A proline, set just after a lysine in a loop, is the landmark of this site on the target, a response regulator from Telluribacter. Beside it runs a helix with small polar residues at one end and exposed leucines further along.

Target sequence: MINQILYVDDDSTAQSLFNLVNKKAAFAKEVLFATSGQQVLDFYEQLLLKLPAISPLYPELLFIDLVMPIMDGWELLDTWVSKYLPAFPATQVIIISSSINPADRAKVAHYPCVLDFISKPATVPLLNEIRLKVQKS

Starting minibinder, 76 residues: SRLVEAVLRQVFRAFRRAVAAGGGDDPAQFSRKFRAALQTLIDLFEADPTNTEAEKRRFYAIVDEFKADLREFEAQ

Predicted starting complex, target first:
């Protein structure tokens, strides 16, 4: 069972559904939710301020919705990779989107930290598949 | 369970609000998203053996109404 994940999506309905699916799949012990890219960056900045004196627990998985107002999922991912990935190298990214097009799938290949690219909604079988990938990595 | 029903109602309200706002950019993708969410909720509900007959009646009444609205949207 994964200890902690962070899921960013500006759609509270999507968050509620993910929470039900996570519980049913017994996927993660704790799911943290953010409604904007900035909230994710603020979360990791707080963790960064604790280093090196305290080695905090941090998310094993970061689920990023691609379509969000102000800061989209790609902008968030680029900033997070640049500023926070070096300090938190065990976090792996799952991109989640209402639609998966060939251009977005090709773009994912440029991000080694991205473990998977999945369609909304997350389902119990999809989370089970992600859990297997986490265990192999 | 009452939690799964609550989220079904939340998703259904979100669907109706989005339809009223014009349904978004891609009608087929919009419809697929909500059908997938609906099916996920049905699967979660049916996996729970403790649902009472009253809970089943309420849940499937909402499902039927949501399916009817989806069909109406898709016919446009």
């Amino acid at each position: 069972m994964i200890n902690q994940i962070l899921y960013v999506d500006d759609d509270s309905t999507a968050q509620s559904l993910f929470n039900l699916v996570n519980k049913k799949a017994a996927f993660a012990k704790e799911v943290l939710f953010a409604t904007s890219g900035q909230q994710v960056l603020d979360f990791y900045e707080q963790l960064l301020l604790k280093l090196p004196a305290i080695s905090p627990l941090y998310p094993e998985l970061l689920f990023i919705d691609l379509v969000m107002p102000i800061m989209d999922g790609w902008e968030l991912l680029d900033t997070w990779v640049s500023k926070y990935l070096p300090a938190f190298p065990a976090t792996q990214v799952i991109i989640i989107s209402s639609s998966i097009n060939p251009a977005d799938r090709a773009k994912v290949a440029h991000y080694p930290c991205v473990l998977d690219f999945i369609s909304k909604p997350a389902t119990v079988p999809l989370l089970n598949e992600i859990r297997l990938k986490v265990q192999k990595s | 369970s009452r939690l799964v029903e609550a989220v079904l109602r939340q998703v259904f309200r979100a669907f109706r609000r989005a339809v009223a706002a014009g349904g978004g950019d891609d009608p087929a993708q919009f419809s697929r998203k909500f059908r997938a969410a609906l099916q996920t909720l049905i699967d979660l509900f049916e996996a729970d053996p403790t649902n009472t007959e009253a809970e089943k009646r309420r849940f499937y009444a909402i499902v039927d109404e949501f399916k009817a609205d989806l069909r109406e949207f898709e016919a446009q």

The binder's first helix lies along target T13, S16 and L20. Its second helix reaches from target S99, past the proline, P121, to L17, L20 and K24. All structures and outcomes here come from computation, and none from experiment. Each mutant of the binder is compared with the parent, the best design at that point.

## V4W

V4W is predicted to bind far worse. In the parent, V4 on the first helix only grazes target L20, and with tryptophan there the binder cannot be placed reliably. The indole may need more room than this spot offers.

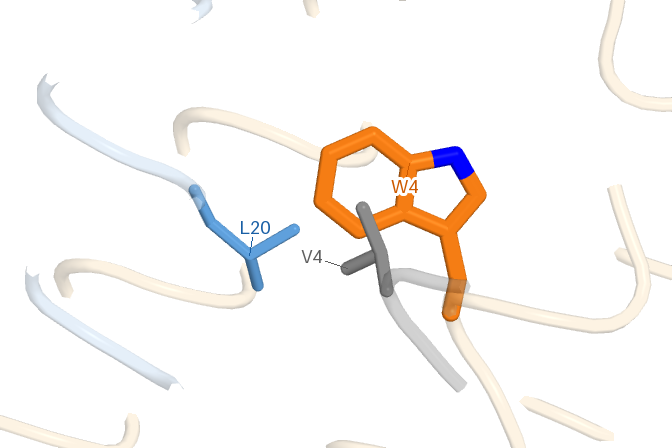
V4W laid onto the parent's pose near target L20, with the old side chain gray, the new one orange and the target residue blue. Dashes in these pictures mark polar contacts in a single prediction; some don't hold up in repeat predictions, and the text doesn't count them.

## V11L

V11L is predicted to bind much more tightly and becomes the parent. Both side chains rest against target T13 from the first helix. Neighboring binder Q10 gains hydrogen bonds to target T13 and to the side chain and backbone of S12, while binder L3 eases off target L20. Leucine's longer reach and greater helix preference may seat this stretch better.

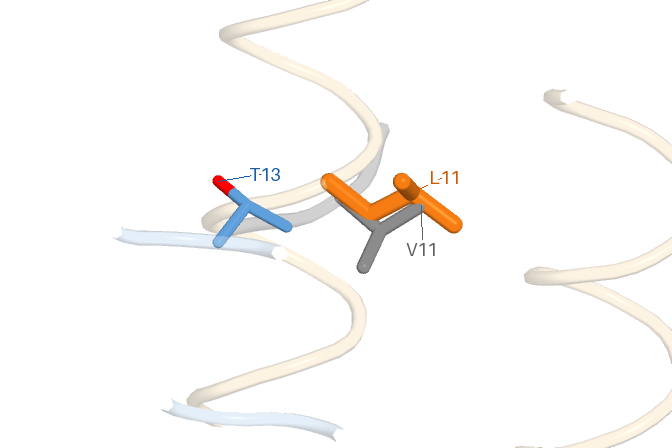
V11L beside target T13.

## V4L

The predicted effect of V4L is strongly negative. Leucine meets target L20, as valine does in this parent, and binder L3 returns to L20 as well. These contacts do not explain the loss, though both larger residues tried here fare badly, which suggests limited space.

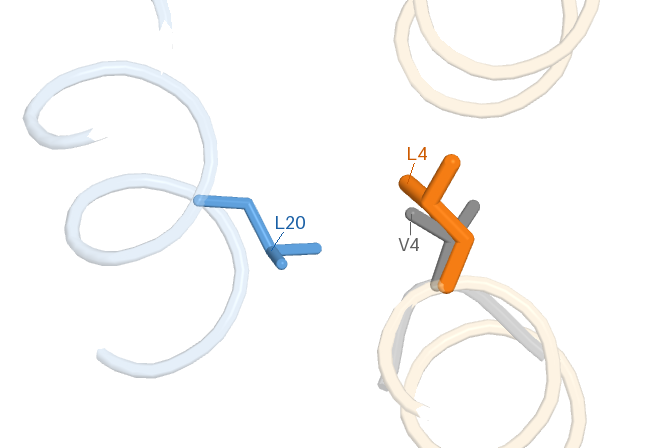
V4L beside target L20.

## L41K

L41K is predicted to bind much more weakly. L41, on the second helix, makes a hydrophobic contact with target L17, and the mutant has no dependable pose. Lysine probably pays heavily for bringing a charge into this nonpolar patch.

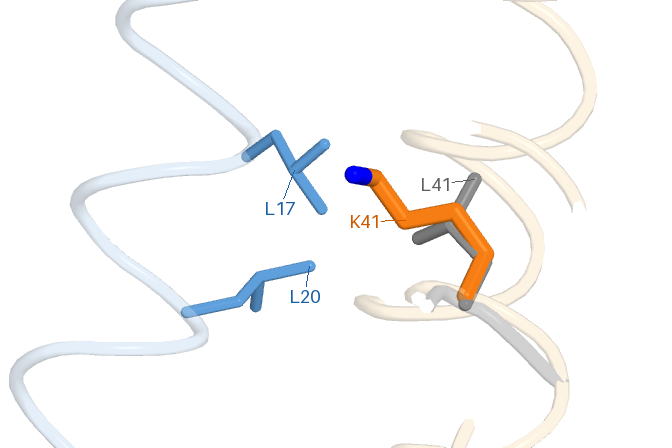
L41K laid onto the parent's pose, with target L17 and L20.

## A36W

For A36W, predicted binding is far worse. Alanine on the second helix sits against the ring of target P121, and tryptophan keeps that contact. Aromatic rings often stack well on proline, but here the broad, rigid indole may hold the surfaces apart.

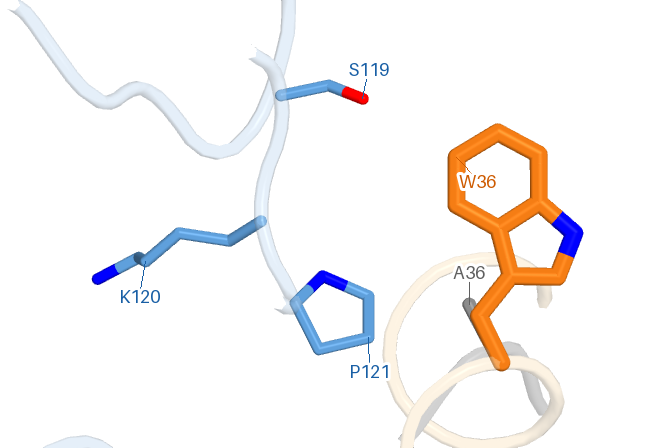
A36W with target S119, K120 and P121.

## L11I, K33R and A36I

Together, L11I, K33R and A36I have a large negative predicted effect. Binder K33 only brushes target S98, whereas R33 forms a salt bridge with target D11. The isoleucines keep the contacts with target T13 and P121, and binder L3 regains target L20, but binder Q10 loses its hydrogen bonds to target S12 and T13. Beta-branched side chains may sit awkwardly in these helices, although no single mutation can be blamed.

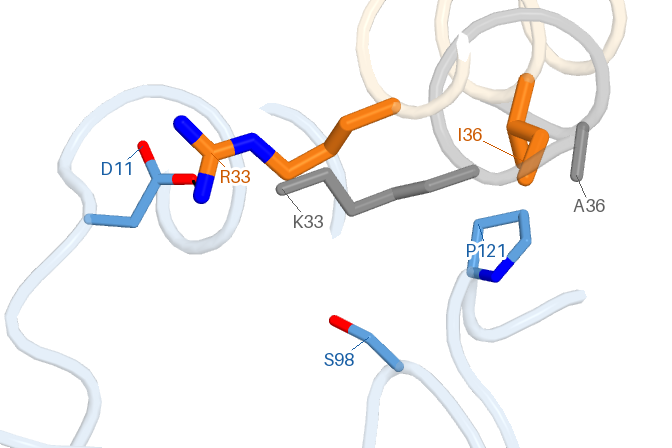
K33R and A36I with target D11, S98 and P121.

## L11Q

L11Q is predicted to bind far more weakly. Leucine's packing against target T13 gives way to a complex too uncertain to interpret. Glutamine is similar in size but polar, so the position seems to need a hydrophobic surface, perhaps to cover the threonine's methyl group.

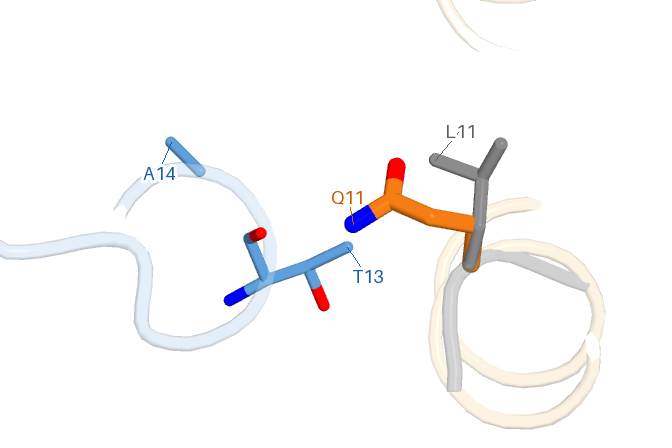
L11Q laid onto the parent's pose, with target T13 and A14.

## A37F

A37F leaves predicted binding about the same, and the parent stays. Alanine on the second helix scarcely reaches target L17 and P121, while phenylalanine lies against both and also against target A14 and K120. There is evidently room for a ring, but the added contact brings no clear benefit.

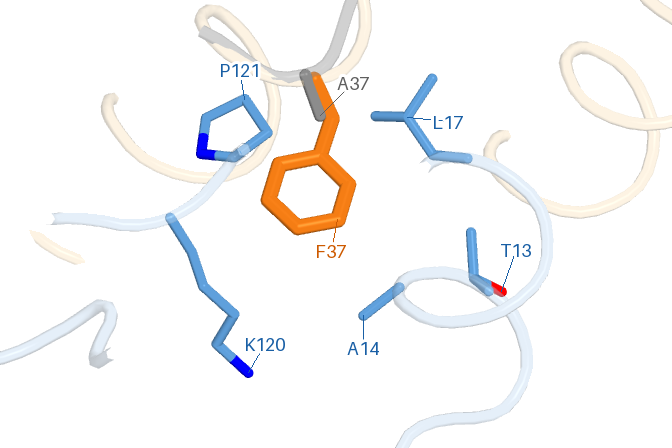
A37F with target T13, A14, L17, K120 and P121.

## L3A

L3A is predicted to bind better and is carried forward. At the start of the first helix, either residue makes only glancing contact with target L20, and binder Q10 loses its hydrogen bonds to target S12 in the mutant. The contacts do not account for the gain, but the leucine appears dispensable.

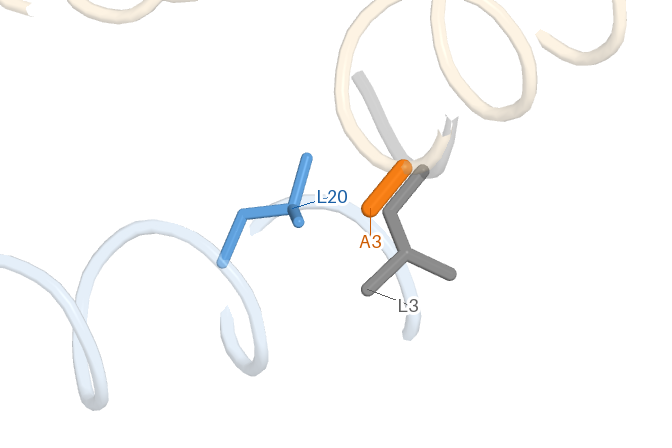
L3A beside target L20.

## F30A, K33L and A37E

The combination of F30A, K33L and A37E is predicted to bind more tightly and becomes the parent. All lie on the second helix, where position 30 has no lasting target contact before or after. L33 trades lysine's faint touch on target S98 for packing against target K120, and binder Q29 settles against target S99.

E37 presses on target L17 and P121, which alanine hardly reaches, although its carboxylate comes near the like charge of target D11. Added packing may outweigh that repulsion, but the credit belongs to the set as a whole.

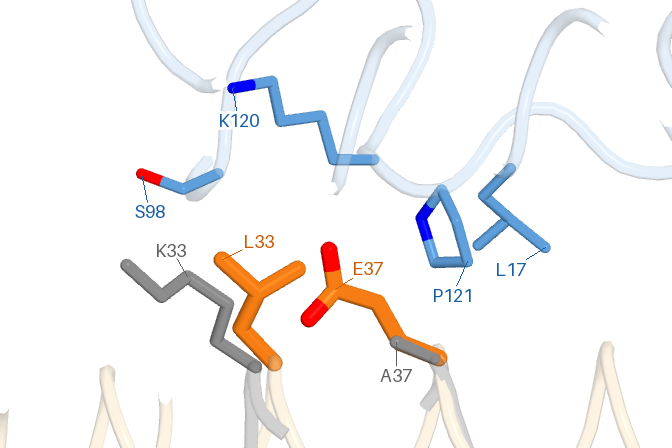
A37E and K33L with target L17, S98, K120 and P121.

## A36V

A36V is predicted to bind worse. Valine stays against target P121, as alanine does, but binder T40 loses its contact with target L17. A branch so near the backbone may nudge the next helical turn away from the target.

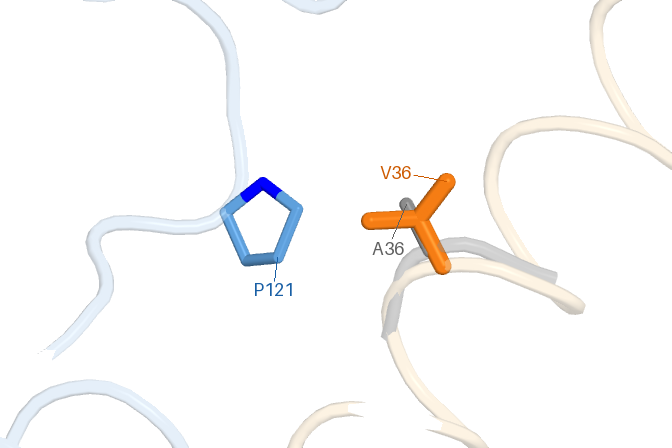
A36V beside target P121.

## L11Y

The predicted effect of L11Y is strongly negative. Where leucine rests on target T13, tyrosine leaves no trustworthy binding mode. Its long ring and polar tip probably fit poorly in a place that seems selective for both shape and hydrophobicity.

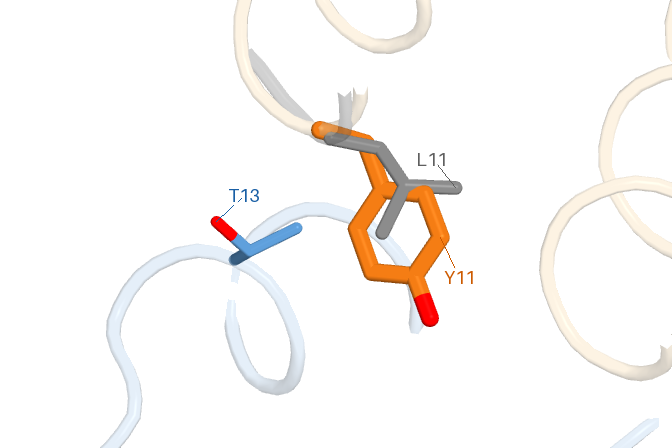
L11Y laid onto the parent's pose, with target T13.

## Q29L

Q29L is predicted to be roughly neutral and is not kept. Glutamine on the second helix hydrogen-bonds to target S98 and S99 and leans on S99, while leucine retains only the packing. Those bonds may be worth little overall, since water can also satisfy serines in a loop.

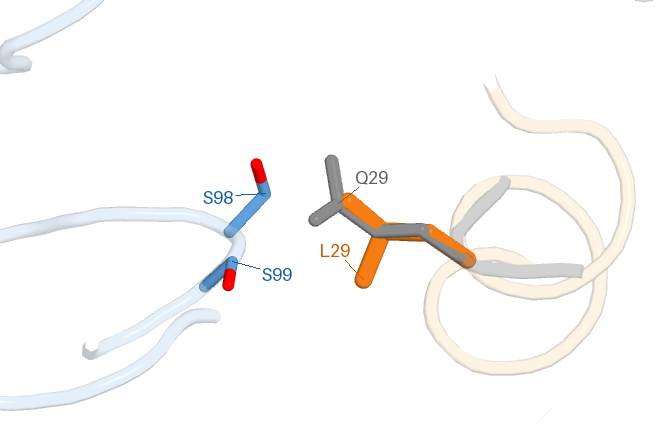
Q29L with target S98 and S99.

## A47S

With A47S, predicted binding is essentially unchanged, so alanine stays. Near the end of the second helix, serine turns a marginal contact with target K24 into a hydrogen bond. Restraining a flexible, hydrated lysine may cost about as much as the bond returns.

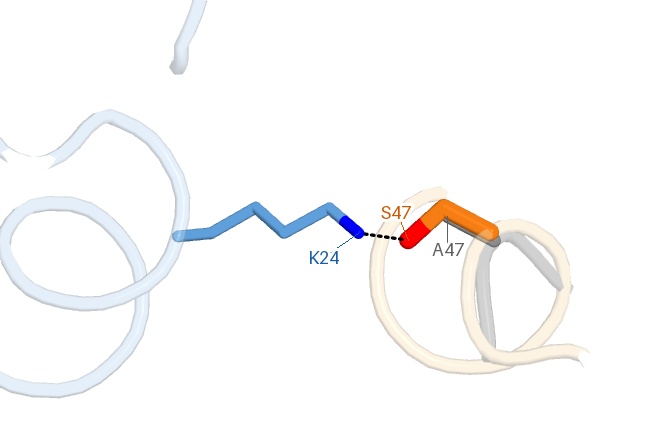
A47S beside target K24.

## A36L

A36L is predicted to bind about as well as the parent, which is retained. Leucine and alanine both contact target P121. Since the smaller valine does worse, size alone cannot explain this position. It seems to accept a moderate side chain that branches further out, while disfavoring beta-branching or tryptophan's bulk.

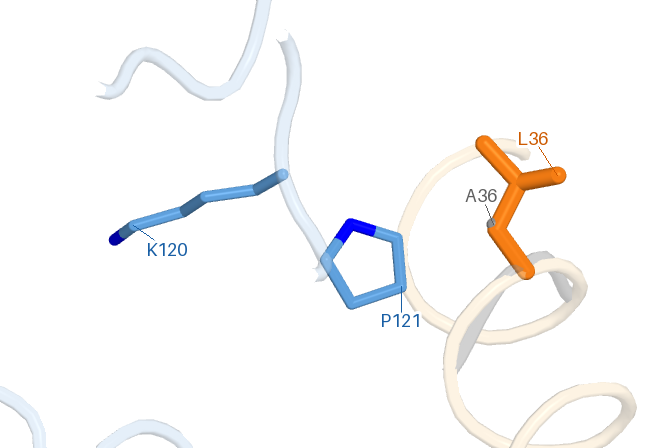
A36L with target K120 and P121.

## T40W

T40W is predicted to bind much worse. Threonine lies against target L17 from the middle of the second helix, and the mutant finds no convincing placement. Tryptophan probably overfills the space between the target's helix and its proline loop.

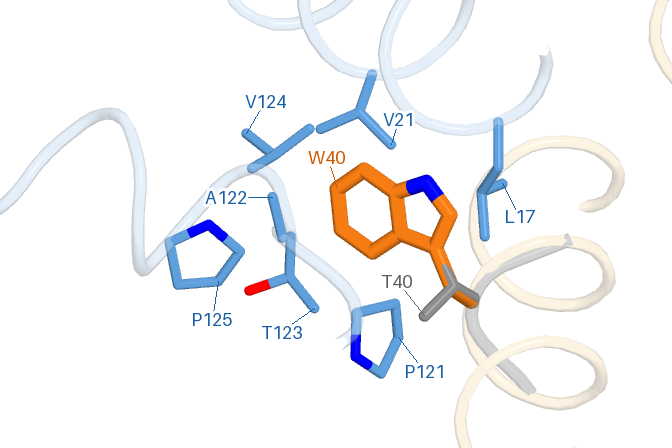
T40W laid onto the parent's pose, with target L17, V21 and P121 through P125.

## L11V, A14E and L44M

The mutant carrying L11V, A14E and L44M is predicted to bind far more weakly. In the parent, binder L11 covers target T13, binder A14 just reaches it, and binder L44 lies across target L20 and K24. The mutant's pose is too uncertain to assign contacts. Returning to valine plausibly contributes, given the earlier comparison at position 11, but the new charge and the methionine cannot be judged separately.

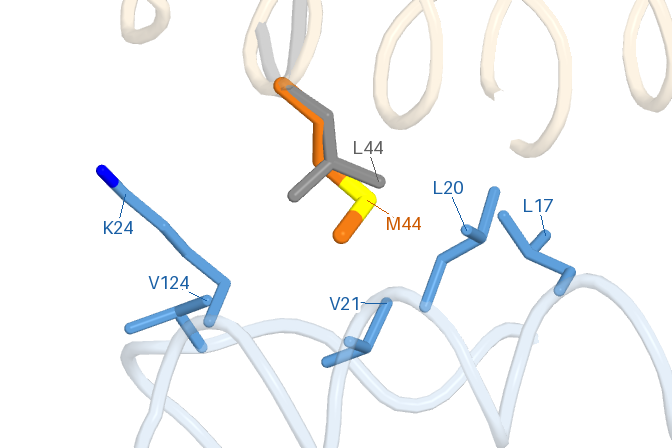
L44M laid onto the parent's pose, with target L17, L20, V21, K24 and V124.

## The best design and what the target favors

The top-ranked design carries L3A, V11L, F30A, K33L and A37E. It is predicted to bind far better than the start, with a confidently modelled interface.

Final sequence: SRAVEAVLRQLFRAFRRAVAAGGGDDPAQASRLFRAELQTLIDLFEADPTNTEAEKRRFYAIVDEFKADLREFEAQ

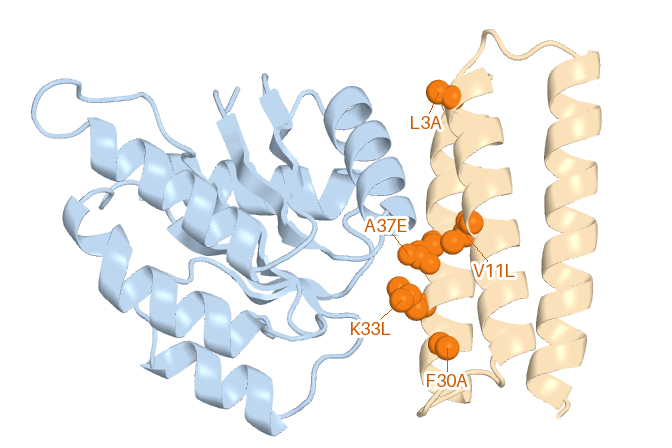
The whole final complex, with the target pale blue, the binder pale orange and side chains that differ from the start as orange spheres.

The predictions favor a largely nonpolar cover over the target's exposed leucines. Binder V7 lies on target S16, L17 and L20, binder T40 and L41 meet target L17, and binder L44 spans target L20 and K24. At the polar end, leucine is the best residue tried at binder position 11, against target T13, with binder Q10 hydrogen-bonding to target S12, T13 and S16.

Along the target's loops, the predictions favor alanine or leucine at binder position 36, facing P121. Binder L33, on target K120, and binder E37, on target L17 and P121, are favored as a set with A30. Binder position 29 accepts glutamine or leucine, and position 3 does better with alanine than leucine.

In the binder, the predictions argue against enlarging V4, putting lysine at 41, using valine, glutamine or tyrosine at 11, beta-branching at 36, and tryptophan at 36 or 40. Extra contacts alone, whether from a ring at 37 or a hydrogen bond at 47, bring no clear gain in predicted binding.